A nanobody against the endopeptidase CwlK, change by change

A loop tryptophan was the landmark of this site on peptidoglycan L-alanyl-D-glutamate endopeptidase CwlK, an enzyme that cuts bacterial cell wall peptides. Binding was never measured, and every structure and effect described here came from a structure prediction model.

Target sequence: MDKVTQDRIKLLHPKVRDEVSKIVNEANNLLTKHSQIRIVQGLRTIEEQNDLYAQGRTKQGKKVTNAKGGSSFHNYGLAVDFCLLIDDKEISWNMAKDYDEDGKADWTEVVEVFKKYGWEWGGNWSSIKDYPHFQKTFGYTWQKLLDKYNKSDFISGTKYVNI

Starting nanobody: QVQLQESGGGLVQAGGSLRLSCAASGRISRDYIIGWFRQAPGKEREFVAAVLLIDGSTYYADSVKGRFTISRDNAKNTVFLQMNSLKPEDTAVYYCAGVLASLFPRGSYGGLYWGKGTQVTVSS

Numbering ran sequentially along each chain, without an antibody scheme. At the start, binder Y59 in CDR2 and F104 and P105 in CDR3 rested against that tryptophan, target W93. CDR2 also followed the target strand from K89 to S92, while binder D31, D55, K65 and R106 formed salt bridges with target R8, R38, E90 and D130, respectively. This design was the first running best.

Variant 1. In the prediction, P105L/L112E appeared to compromise binding severely. In CDR3, P105 had nestled against target W93 and P132, while L112 had only grazed target Q55. The variant could not be placed reliably on the target. Leucine may have crowded the space beside W93, but its effect could not be separated from that of the new charge at 112. Neither change was kept.

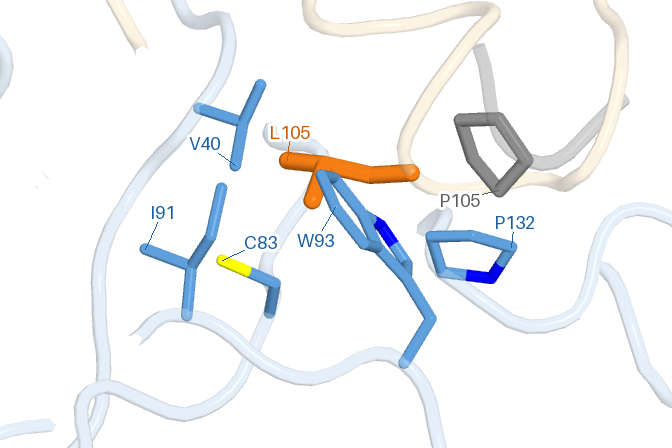
P105L laid onto the earlier pose near target I91, W93 and P132, with the old side chain gray, the new one orange and target residues blue. Throughout, dashed lines are the polar contacts of just the one model drawn; the text follows the consensus of the predictions, so the two can differ.

Variant 2. Y59P/G111V yielded a binder predicted to grip the target about as firmly as the running best. Proline gave up the tyrosine's packing on target I91, S92 and W93, while V111 in CDR3, like the glycine, only brushed target Q55. Binder D55 lost its packing on target V4, T58 its backbone hydrogen bond to target I91, and R106 its salt bridge to target D130. New contacts may have compensated: R106 hydrogen-bonded to the backbone of target V64, and L112 met target L52. The pair was set aside.

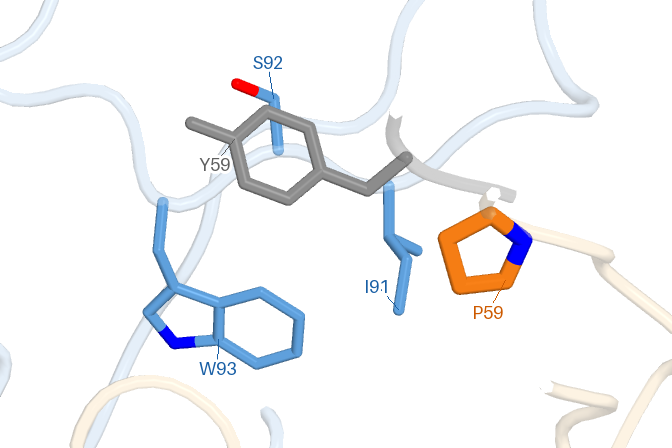
Y59P beside target I91, S92 and W93.

Variant 3. Carrying S57W, the binder was essentially unchanged in predicted binding. The CDR2 serine had skimmed target R38, L85, K89 and I91, whereas tryptophan lay across L85 and the stretch from D88 to I91. There was apparently room for a large ring, but the added contact brought no clear benefit, and serine stayed.

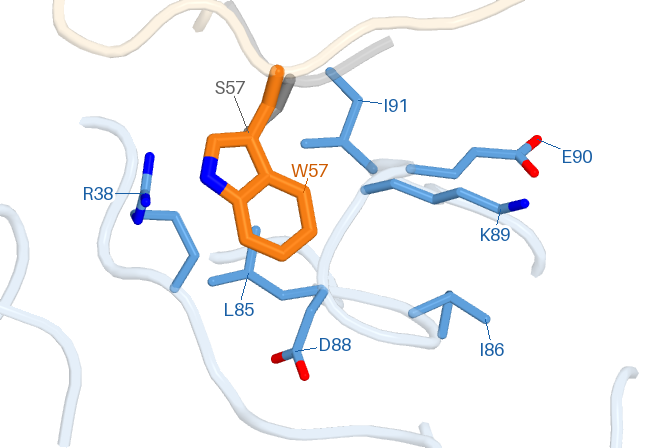
S57W among target R38, L85, D88, K89, E90 and I91.

Variant 4. In the T58E/R106K variant, the binder's modelled hold on the target was stronger. E58 in CDR2 preserved the backbone hydrogen bonds to target K89 and I91 and added packing against K89, whose positive charge suits a glutamate. In CDR3, K106 kept the arginine's salt bridge to target D130, packed against that residue and also bridged to target D81. Either change could have supplied the gain, and both entered the running best.

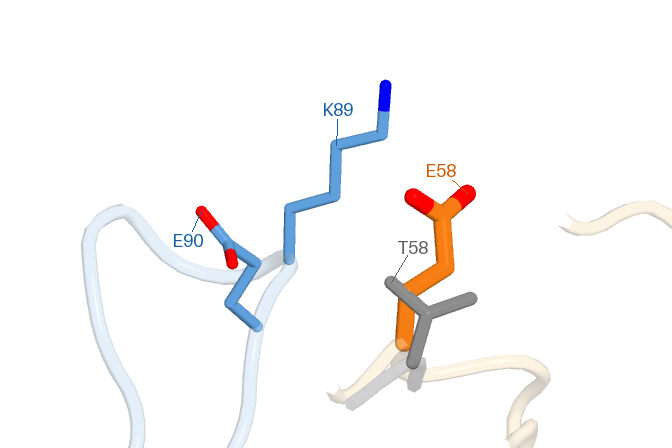
T58E next to target K89 and E90.

Variant 5. With S57I/F104I, the binder was expected to bind about as readily as before. I57 replaced the serine's light touch with packing on target K89 and E90, and I104 leaned on target W93 as phenylalanine had. This suggested that a nonpolar side chain at 104 could serve without being aromatic. Neither change was carried forward.

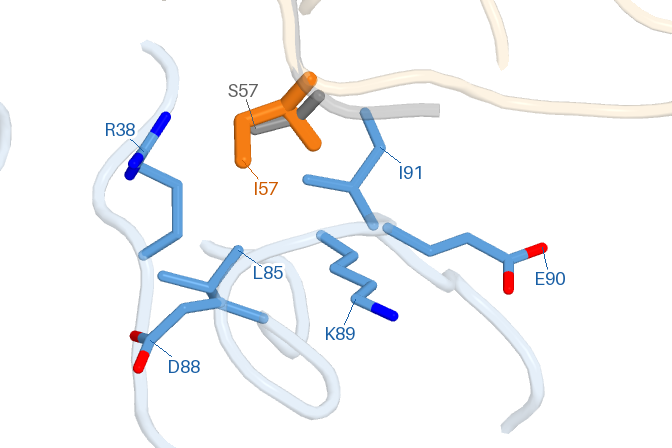
S57I near target L85, K89, E90 and I91.

Variant 6. With the running best as the baseline, L52N/Y59H sharply lowered predicted affinity. Binder L52 and Y59 had both covered target I91, with the tyrosine extending to S92 and W93, and no dependable pose remained. More polar side chains probably suited this greasy patch poorly. Since Y59 had been replaced without net cost in variant 2, suspicion leaned toward L52N, though it was never tested alone. Both were dropped.

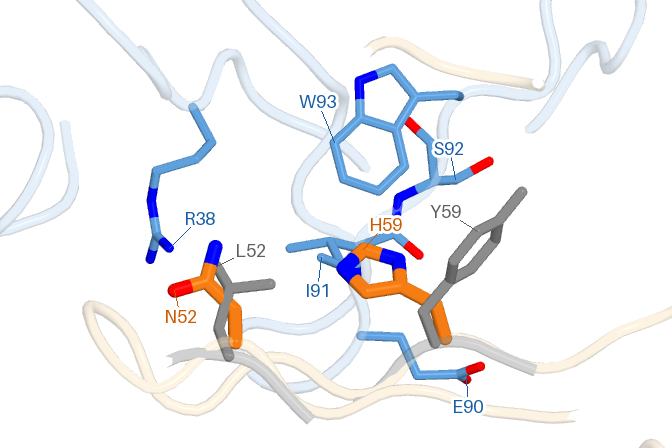
L52N/Y59H laid onto the earlier pose, with target R38, E90, I91, S92 and W93.

Variant 7. As modelled, K106Y/G111S appeared to weaken binding greatly. Tyrosine packed on target P132 but could not replace the lysine's salt bridges to target D81 and D130. Binder position 111 lost its faint contact with target V64, while S57 gained packing on target I91. Removing a positive charge from this acidic patch was the likelier cause, although G111S may have contributed. The running best stood.

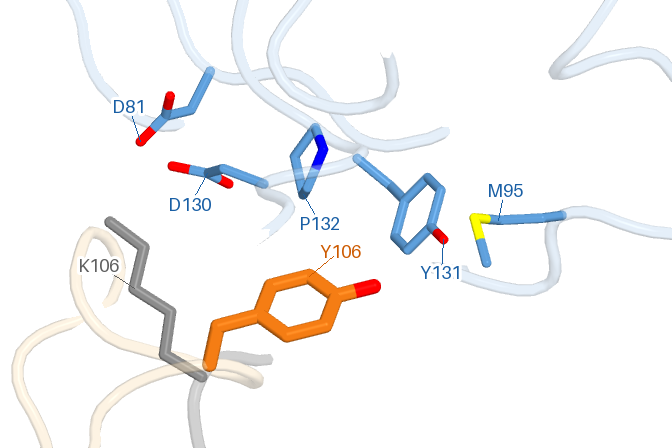
K106Y with target D81, D130, Y131 and P132.

Variant 8. S57Q yielded a binder computed to grip far less firmly than the running best. Where serine had made only glancing contact, glutamine packed on target L85, K89 and I91 and hydrogen-bonded to the backbone of D88, K89 and E90. Binder S102 also gained a hydrogen bond to target Q41. These richer contacts did not explain the loss, and the change was discarded.

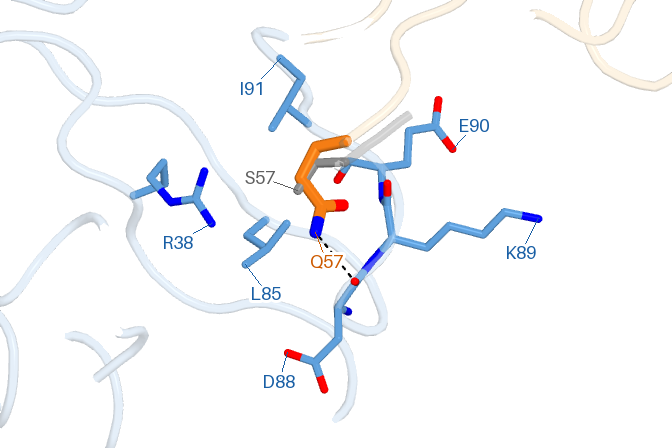
S57Q alongside target L85, D88, K89, E90 and I91.

Variant 9. Carrying G110Q, the binder roughly matched the running best in predicted binding. Glycine and glutamine alike only grazed target V64, suggesting that this CDR3 position lay at the rim of the interface. Glycine was retained.

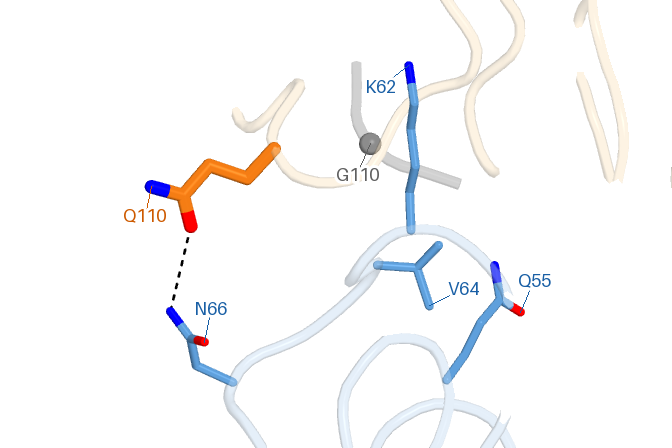
G110Q near target Q55, K62, V64 and N66.

Variant 10. In the S102A variant, the computed hold on the target was about the same. Removing the hydroxyl from this CDR3 residue cost a hydrogen bond to target R44 but preserved packing on target Q41. That bond seemed to be worth little, perhaps because water could replace it. The change was not adopted.

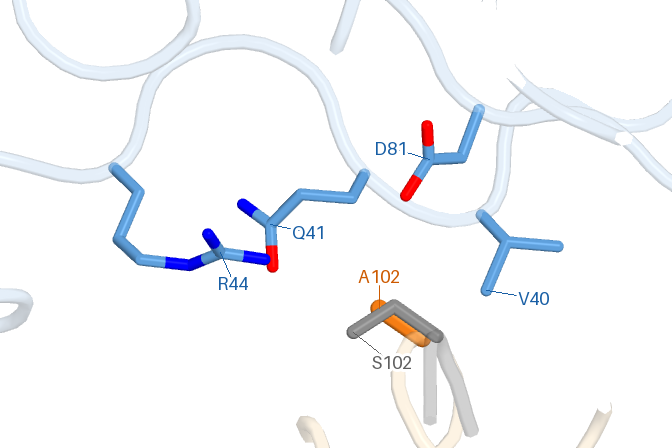
S102A with target V40, Q41, R44 and D81.

Variant 11. With G110H, the binder was predicted to bind much as before. A slight contact with target V64 gave way to an equally slight one with target K63, again fitting a peripheral position. The running best kept its glycine.

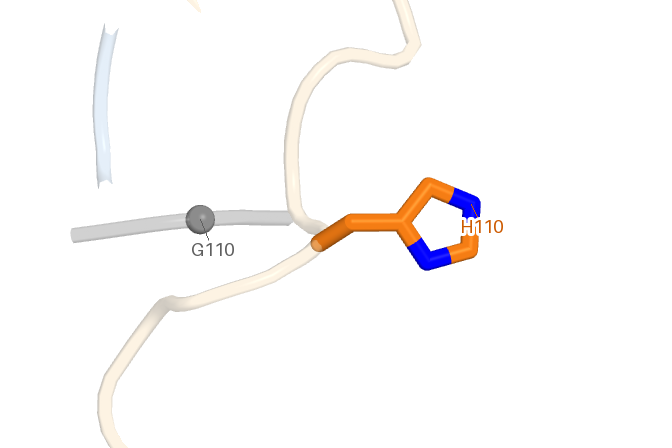
G110H, with the old binder laid onto the new pose and no target residue close enough to draw.

Variant 12. Against the running best, V99G raised predicted affinity. Neither valine nor glycine at this CDR3 position touched the target consistently, so contacts offered no explanation. Removing a branched side chain may have let the loop settle more comfortably. V99G joined the running best.

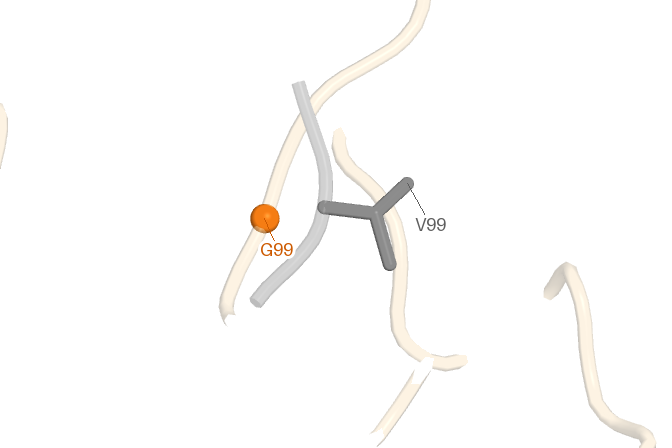
V99G, with no target residue near enough to be shown.

Variant 13. In the prediction, S57D appeared to undermine binding badly. Serine had sat lightly against target R38, L85, K89 and I91, but with aspartate no trustworthy pose emerged. A carboxylate may have been costly beside the nonpolar L85 and I91, or repelled by nearby target D88 and E90. The change was rejected.

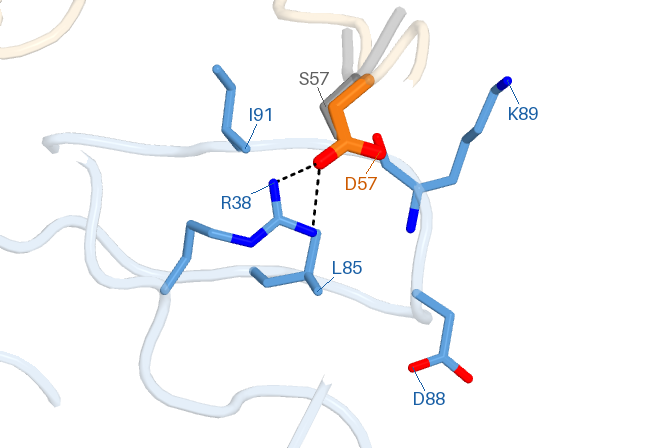
S57D near target R38, L85, D88, K89 and I91.

Variant 14. D55N yielded a binder expected to grip the target far less firmly. In CDR2, D55 had packed on target V4 and formed a salt bridge with target R38, whereas the variant's placement was uncertain. Asparagine has nearly the same shape but no charge, which pointed to the salt bridge as the important feature. Aspartate stayed.

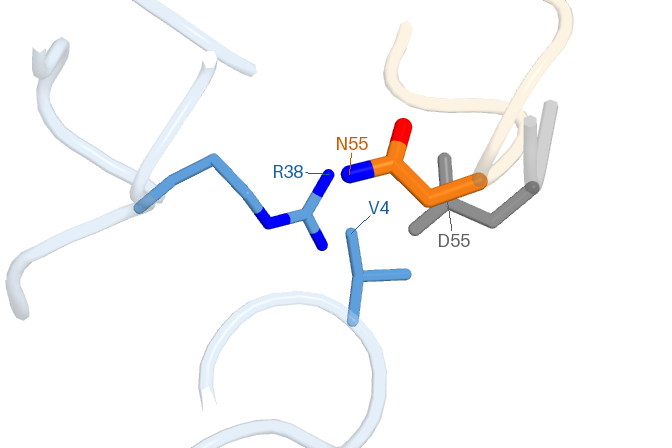
D55N laid onto the earlier pose beside target V4 and R38.

Variant 15. Carrying P105G, the binder improved on the running best in predicted binding. Glycine only skimmed target W93 and P132, where proline had packed, and binder K106 lost its salt bridge to target D81. Thinner contacts could not account for the gain. A small, flexible residue may have relieved strain in CDR3, a reading compatible with the poor result for leucine in variant 1. P105G was kept.

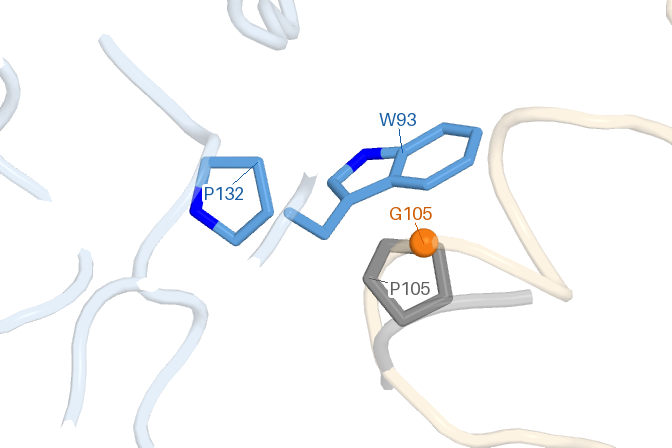
P105G next to target W93 and P132.

The best design overall carried T58E/V99G/P105G/R106K. Its interface was modelled with confidence, and it was predicted to bind far better than the starting nanobody.

Final sequence: QVQLQESGGGLVQAGGSLRLSCAASGRISRDYIIGWFRQAPGKEREFVAAVLLIDGSEYYADSVKGRFTISRDNAKNTVFLQMNSLKPEDTAVYYCAGGLASLFGKGSYGGLYWGKGTQVTVSS

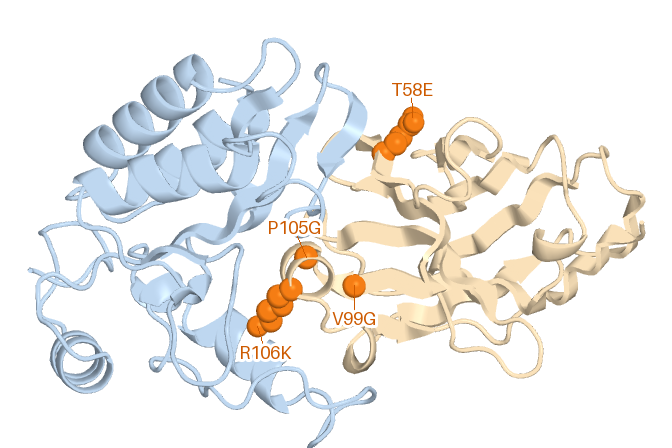
The final complex, with the target pale blue, the binder pale orange and side chains that differ from the start as orange spheres.

Taken together, the predictions favored matched charges around a nonpolar patch. The clearest requirement was an acid at binder 55 facing target R38, followed by a positive residue at 106 near target D130. Binder L52 and Y59 covered target I91, while I33, Y59 and F104 met target W93, with isoleucine apparently acceptable at 104. Binder E58 paired with the target strand through its backbone. The salt bridges from binder D31 and K65 persisted but were never tested.

In CDR3, the predictions preferred glycine at 99 and 105 and were indifferent to the changes tried at 102 and 110. They argued against neutralizing D55 or placing glutamine or aspartate at 57, where serine and nonpolar residues were tolerated. Less certainly, because the changes came in pairs, they also disfavored a polar residue at binder 52, leucine at 105 and loss of the charge at 106.